Interviewer: What surface does this nanobody cover on its target, the Apple domain-containing protein from Mameliella?

Target: MKRFSTLAAAALICFSAPAFAEDAPEKCWQSAVSTILSNDNDNHTGYATCLAACEADEACAAWNFRPHSFDSSMAGHCQLLGDVYKTEASDRAFCGKIAR

Starting nanobody: EVQLVESGGGLVQPGGSLTLSCAASGFTFSRFFMAWYRQAPGKKRELVAGIYSNGNPFYMDSVKGRFTISRDNAKNSVYLQMNSLRAEDTAVYYCATILRSGGLTRFVWGQGTLVTVSS

Here is the predicted structure of the unmutated complex.
Amino acid sequence: MKRFSTLAAAALICFSAPAFAEDAPEKCWQSAVSTILSNDNDNHTGYATCLAACEADEACAAWNFRPHSFDSSMAGHCQLLGDVYKTEASDRAFCGKIAR
Amino acid sequence: EVQLVESGGGLVQPGGSLTLSCAASGFTFSRFFMAWYRQAPGKKRELVAGIYSNGNPFYMDSVKGRFTISRDNAKNSVYLQMNSLRAEDTAVYYCATILRSGGLTRFVWGQGTLVTVSS
């Protein structure tokens, strides 16, 4: 009687998950070289809609979002940039660059 | 490879309901923001609703109160319950997530599912 073990499926368990951050973007603020596309203090209560606004604008290379300083459920500051001079750590804001 | 596969689109009458589903694979689904976008003919693709990894949802004003986004991390799936549908909701609906690589943020899109709202 041939006894083949079909335990080969266990070999695939060793792959590690990607080391990327979850849905929380880096806590940072970016400075422009020359091009600030917009500042919107009225329409964004979270970083995801700010990021989406950057994605929708082909001129947008980067975005910054600072939640409302007193109540994070209120609209914060969404800034869209056409260029980036530097990125600095921030305890109070989120930022990112868009790859296209 | 990251894949997002939408389903559940179809033809529906105004005032009707549909549930869209998005099956995700190739990444640790429970750690990632998920969204629904839509694109009507001749228009730019627009955000509809999103859901953070902690389950906190948000909606664009045009769908607030009518649509509900949810996720099931055990099934690697995100859903869009669409109620009180209107003709202006006619579009291809896309599931999306955000990946970061090399300091850059990249959107990943599904292939889309067509929703037609017509009397």
């Amino acid at each position: 009687m041939k006894r083949f073990s079909t335990l080969a499926a266990a070999a695939l368990i060793c792959f590690s998950a990607p080391a990327f951050a979850e849905d929380a973007p880096e806590k940072c603020w970016q400075s422009a070289v020359s091009t600030i596309l917009s500042n919107d203090n009225d329409n964004h209560t979270g970083y995801a809609t700010c990021l989406a606004a950057c994605e929708a604008d082909e001129a947008c290379a980067a975005w910054n979002f600072r939640p409302h300083s007193f109540d994070s459920s209120m609209a914060g500051h969404c800034q869209l940039l056409g260029d980036v001079y530097k990125t600095e750590a921030s305890d109070r804001a989120f930022c990112g660059k868009i790859a296209r | 490879e990251v894949q997002l596969v939408e389903s559940g689109g179809g033809l529906v009458q105004p005032g009707g309901s549909l549930t869209l589903s998005c099956a995700a694979s190739g990444f640790t689904f429970s750690r990632f923001f998920m969204a629904w976008y839509r694109q009507a003919p001749g228009k730019k693709r627009e955000l509809v609703a999103g859901i953070y990894s902690n389950g906190n949802p948000f909606y664009m004003d045009s769908v607030k109160g009518r649509f509900t986004i949810s996720r099931d991390n055990a099934k690697n799936s995100v859903y869009l319950q669409m109620n009180s549908l209107r003709a202006e909701d006619t579009a291809v609906y896309y599931c999306a997530t955000i990946l970061r690589s090399g300091g850059l943020t990249r959107f990943v899109w599904g292939q889309g599912t067509l929703v037609t709202v017509s009397s």

Designer: It covers a helix running from Y47 past L51 to E55, a loop around D23, and a strand edge near K97. The binder's CDR1, CDR2 and framework gather around the start of the helix, while CDR3 covers target L51 and pairs with the strand. Numbering is sequential along each chain. All structures and binding outcomes here are computed, not measured.

Interviewer: What does R31→K + F33→R do in CDR1?

Designer: Predicted affinity falls sharply. Originally, binder R31 makes a backbone hydrogen bond with target D23, and F33 rests on target A48. The variant has no reliable pose. A charge may sit poorly against alanine's methyl group, but the two substitutions cannot be separated.

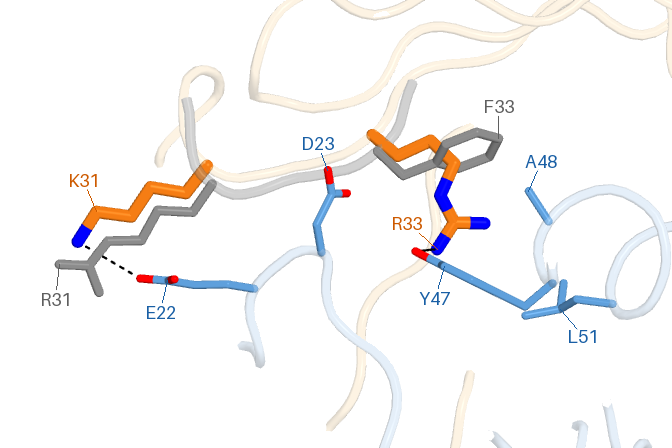
R31→K + F33→R near target D23 and A48, with old side chains gray, new ones orange and target residues blue. Here and below, any dashes link polar atoms that lie close in one sampled model; the text follows the consensus of the predictions, so the two can differ.

Interviewer: And F33→H alone?

Designer: It causes a large fall in predicted affinity, with no dependable placement. Histidine is smaller and more polar than phenylalanine, so it probably covers target A48 less well.

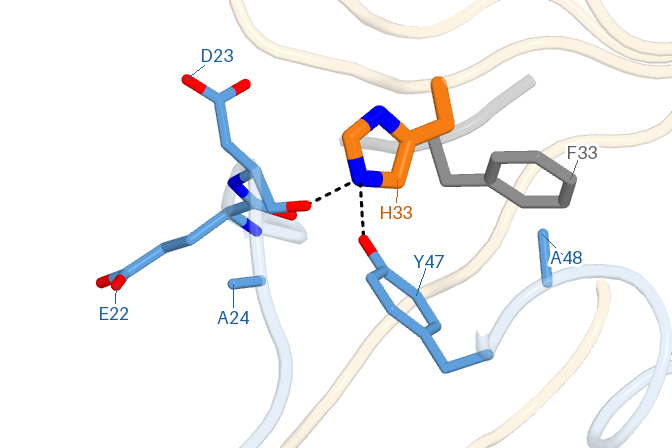
F33→H beside target Y47 and A48.

Interviewer: What about Y52→R in CDR2?

Designer: Predicted affinity drops steeply. The tyrosine lies against target Y47 and A48 and hydrogen-bonds to the A48 backbone. Arginine leaves the pose uncertain, perhaps because a flexible, charged chain cannot do both jobs.

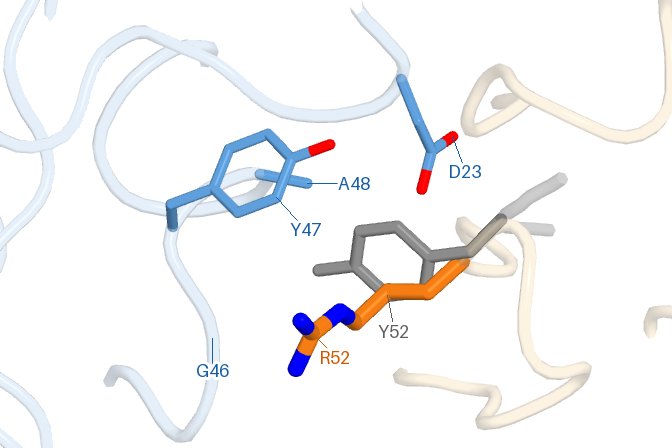
Y52→R beside target G46, Y47 and A48.

Interviewer: How does T28→M + F33→N fare?

Designer: Modelled affinity falls a long way, and no clear pose emerges. Binder T28 only grazes target A17 and P18, so losing the ring over target A48 seems the likelier cause.

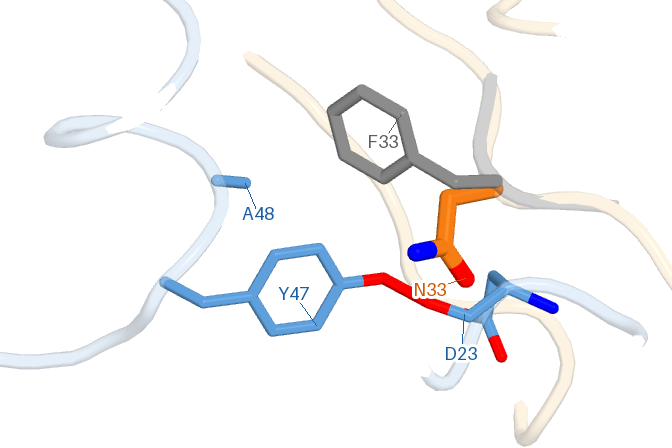
F33→N near target Y47 and A48, with the variant laid onto the earlier design's pose.

Interviewer: And F33→Y + Y52→V?

Designer: Predicted affinity falls heavily, without a trustworthy pose. Both positions normally touch target A48: one gains a hydroxyl, while the other loses its ring and hydroxyl. The starting sequence remains the working design.

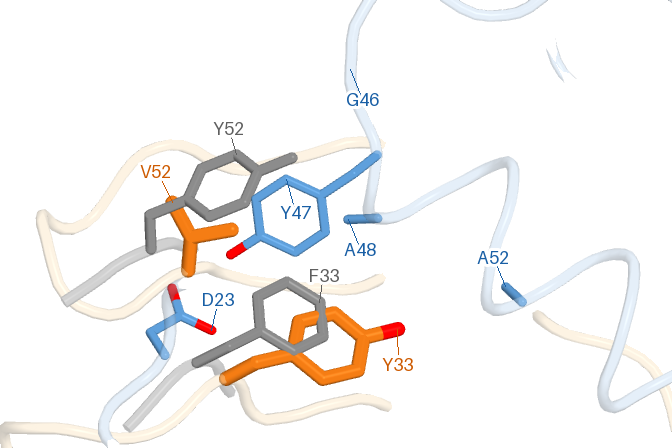
F33→Y + Y52→V around target Y47 and A48.

Interviewer: What does F33→Y do by itself?

Designer: Predicted affinity rises, and this becomes the working design. Tyrosine covers target A48 as phenylalanine does, so that contact doesn't explain the gain. The result does point to Y52→V as the damaging half of the previous pair.

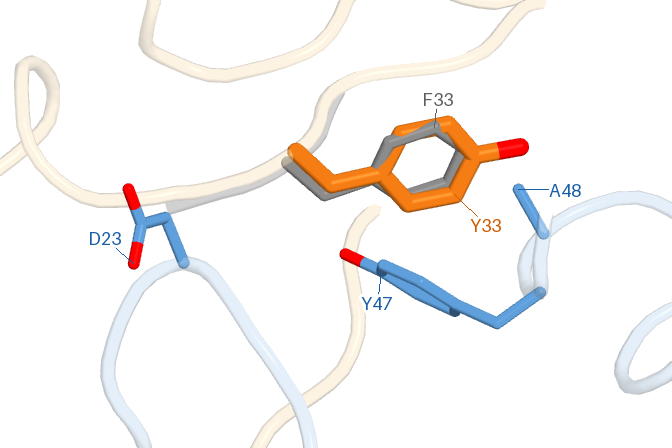
F33→Y near target D23, Y47 and A48.

Interviewer: In CDR3, what comes of G103→R + T105→R?

Designer: Predicted affinity falls. Position 103 loses its backbone hydrogen bond with target K97. Binder R105 keeps its bonds to target K97 and A99 and reaches the backbone of target E22 and A24, but leaves target L51. Among other shifts, binder Y52 loses its hydrogen bond. The new polar contacts apparently don't repay these losses.

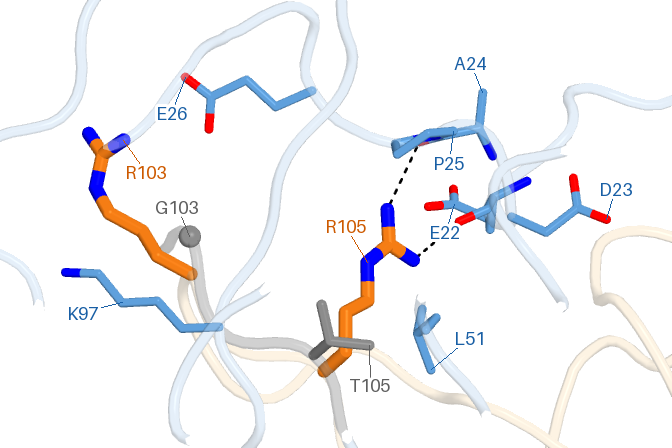
G103→R + T105→R near target E22, A24, L51 and K97.

Interviewer: And G26→R + L99→V?

Designer: Expected affinity is essentially unchanged, so the working design stays. Binder positions 26 and 99, along with V2, lose touch with target F20, suggesting that this loop residue contributes little.

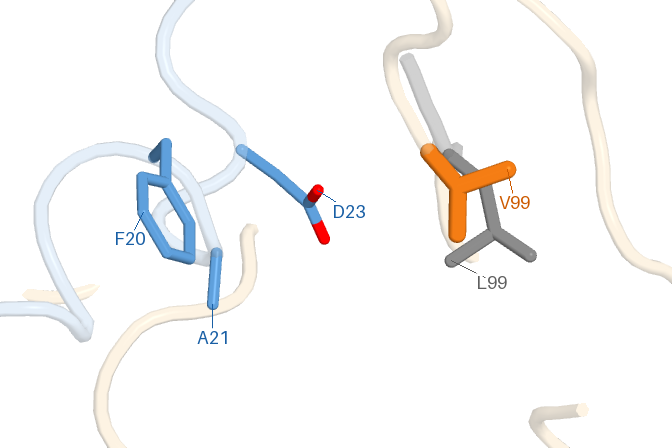
L99→V near target F20 and A21.

Interviewer: What happens with F107→W?

Designer: There is a steep fall in predicted affinity. Binder F107 sits against L51 and E55 on the target helix. Tryptophan yields no settled pose, possibly because its double ring is too bulky there.

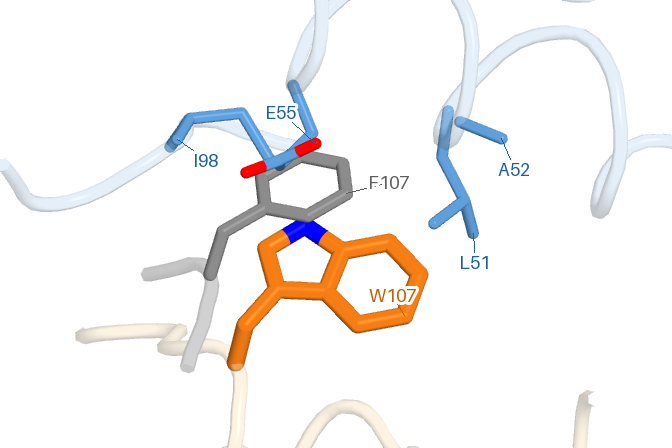
F107→W beside target L51, A52 and E55.

Interviewer: How about T105→V?

Designer: Predicted affinity rises, and the substitution is carried forward. Valine keeps the backbone bonds to target K97 and A99 and the contact with target L51. It has threonine's branched shape with a methyl replacing the hydroxyl, which plausibly suits that leucine better. The gain comes despite lost contacts with target F20 and A21.

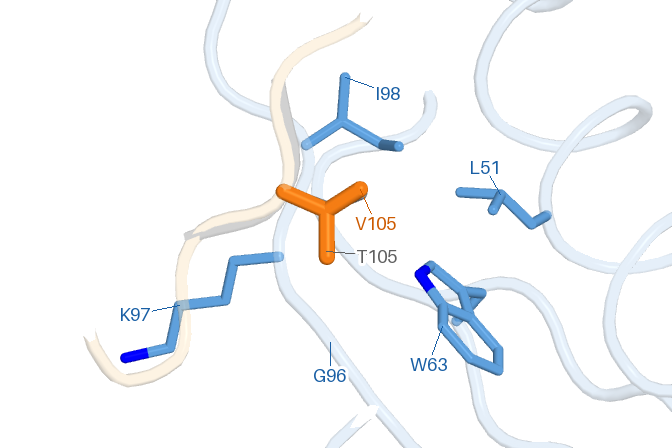
T105→V near target L51 and K97.

Interviewer: And G103→D + F107→Y?

Designer: Together they raise predicted affinity, and both join the working design. Binder D103 retains the backbone bond to target K97, adds a salt bridge with it, and hydrogen-bonds to target Q30 and T87. Y107 still lies against target L51 and E55, and binder R100 gains a salt bridge with target E26. The aspartate's new contacts make it the likelier contributor, though neither substitution is tested alone.

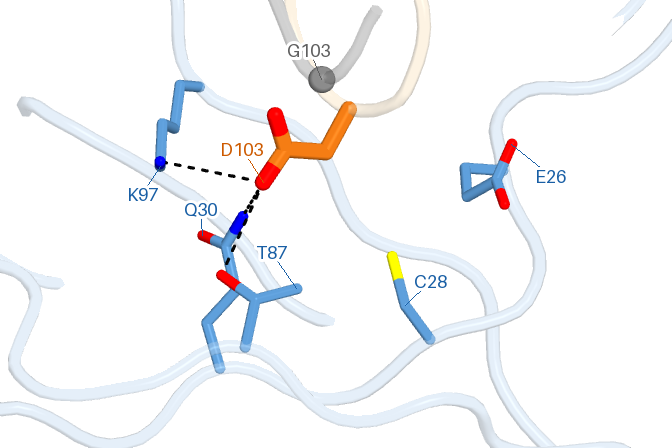
G103→D among target Q30, T87 and K97.

Interviewer: What does V105→S do?

Designer: Predicted affinity falls sharply. Serine preserves the backbone pairing but no longer touches target L51. Despite some new loop contacts, the salt bridge to target E26 and the hydrogen bond to target T87 also go. Backbone pairing seems insufficient without nonpolar contact at the leucine.

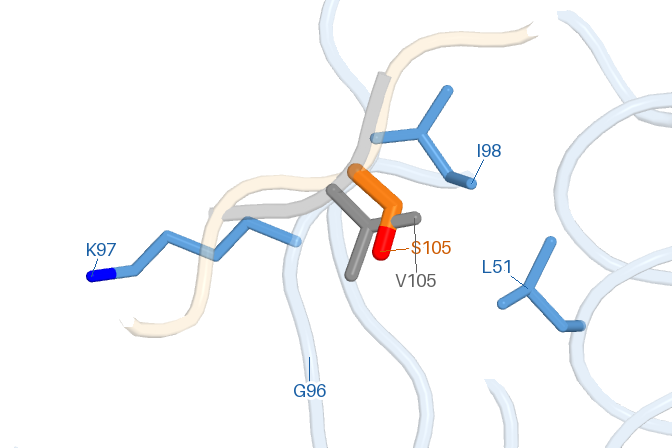
V105→S near target L51 and K97.

Interviewer: And Y52→V + V105→L?

Designer: The pair greatly lowers predicted affinity and leaves the pose unresolved. Valine again removes the ring against target Y47 and A48, which could suffice, so leucine's fit against target L51 remains unknown.

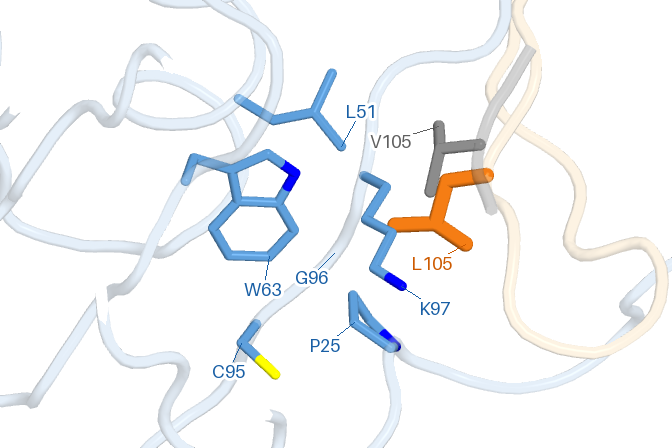
V105→L near target P25, L51 and W63.

Interviewer: What about Y107→I?

Designer: Predicted affinity holds about level, and tyrosine stays. Isoleucine also touches target L51 and E55, while binder I98 picks up target P25. An aromatic ring appears optional at 107.

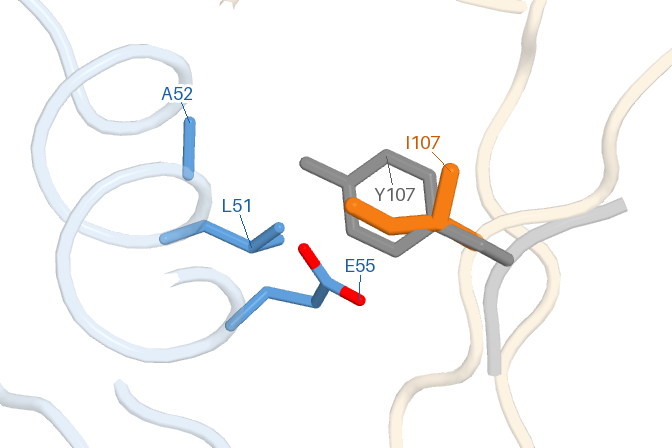
Y107→I beside target L51 and E55.

Interviewer: How does I98→P in the binder fare?

Designer: Computed affinity falls markedly. Proline still touches target L51, binder R45 gains a salt bridge with target E55, and D103 stops resting against target T87. These shifts hardly explain so large a fall; proline may distort the base of CDR3.

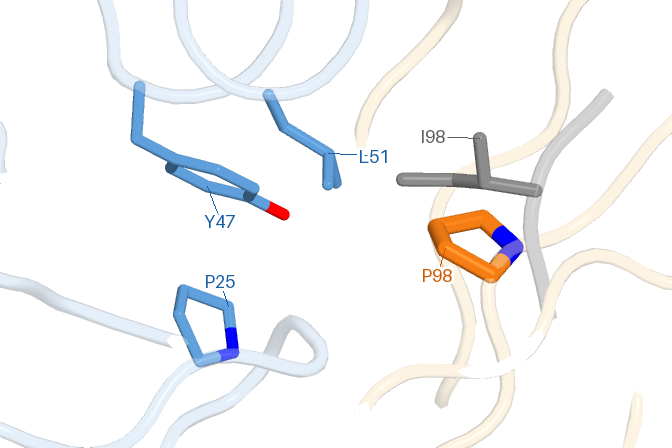
Binder I98→P near target P25, Y47 and L51.

Interviewer: And Y107→R?

Designer: Predicted affinity falls. Arginine forms a salt bridge with target E55, and binder Y37 adds a hydrogen bond there, but position 107 leaves target L51. Set beside isoleucine, this suggests that covering the leucine matters more than pairing charges.

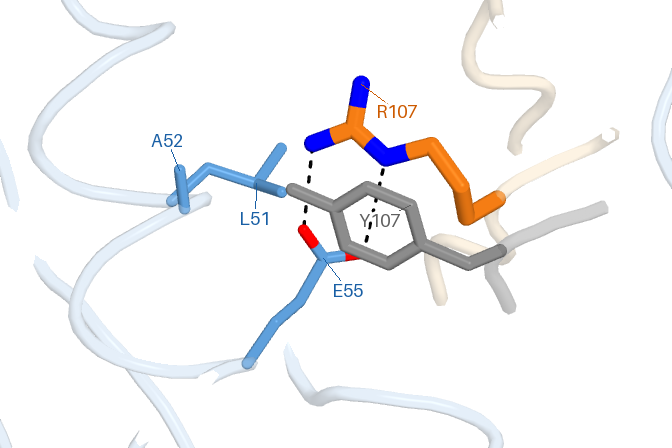
Y107→R beside target L51 and E55.

Interviewer: What comes of Y33→W + R100→D?

Designer: Predicted affinity drops far, with no credible pose. Binder R100 bonds to the backbone of target A24 and pairs with target E26, which aspartate would probably repel. Tryptophan might also crowd target A48, so either could be responsible.

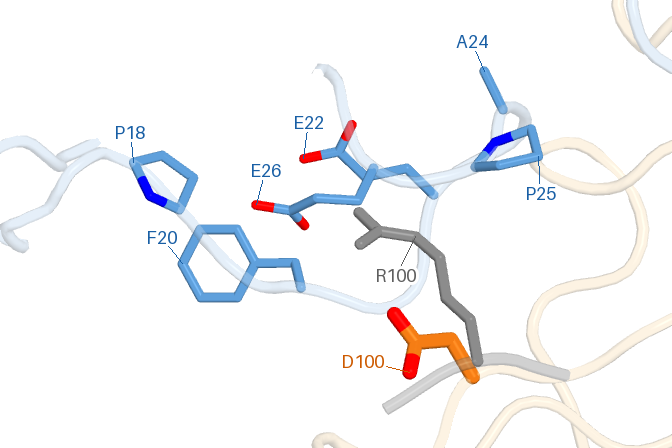
R100→D near target E22, A24, P25 and E26.

Interviewer: And Y52→G?

Designer: A large fall in predicted affinity follows, and the binder cannot be placed reliably. Glycine has no side chain to replace tyrosine's contacts with target Y47 and A48, which likely accounts for it.

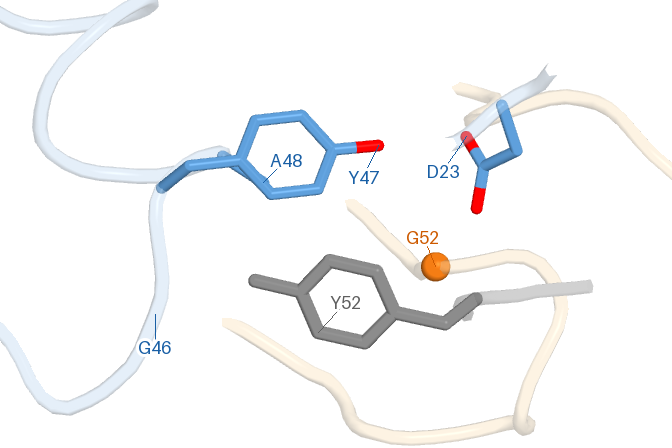
Y52→G beside target Y47 and A48.

Interviewer: Which design comes out best overall?

Designer: The one carrying F33→Y + G103→D + T105→V + F107→Y, whose predicted affinity is far above the start's and whose interface is modelled with confidence.

Its sequence: EVQLVESGGGLVQPGGSLTLSCAASGFTFSRFYMAWYRQAPGKKRELVAGIYSNGNPFYMDSVKGRFTISRDNAKNSVYLQMNSLRAEDTAVYYCATILRSGDLVRYVWGQGTLVTVSS

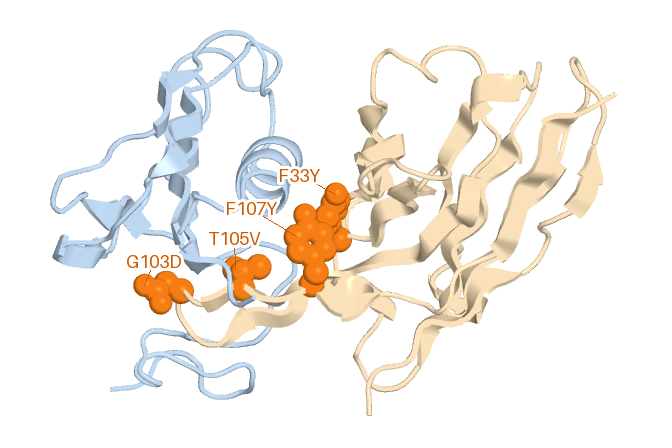
The final complex, target pale blue and binder pale orange, with side chains that differ from the start as orange spheres.

Interviewer: So what does this target want from a binder?

Designer: The predictions favor tyrosines at binder positions 33 and 52, around target A48. Over target L51 they favor nonpolar contact: isoleucine at 98, valine at 105, and tyrosine or isoleucine at 107. CDR3 should keep its backbone pairing with target K97 and A99. Complementary charges appear useful alongside, with aspartate at 103 facing target K97 and arginine at 100 facing target E26, though that evidence comes from paired substitutions.

They disfavor replacing binder Y52, putting histidine at 33, proline at 98 or tryptophan at 107, and giving up contact with target L51 for a polar or charged side chain.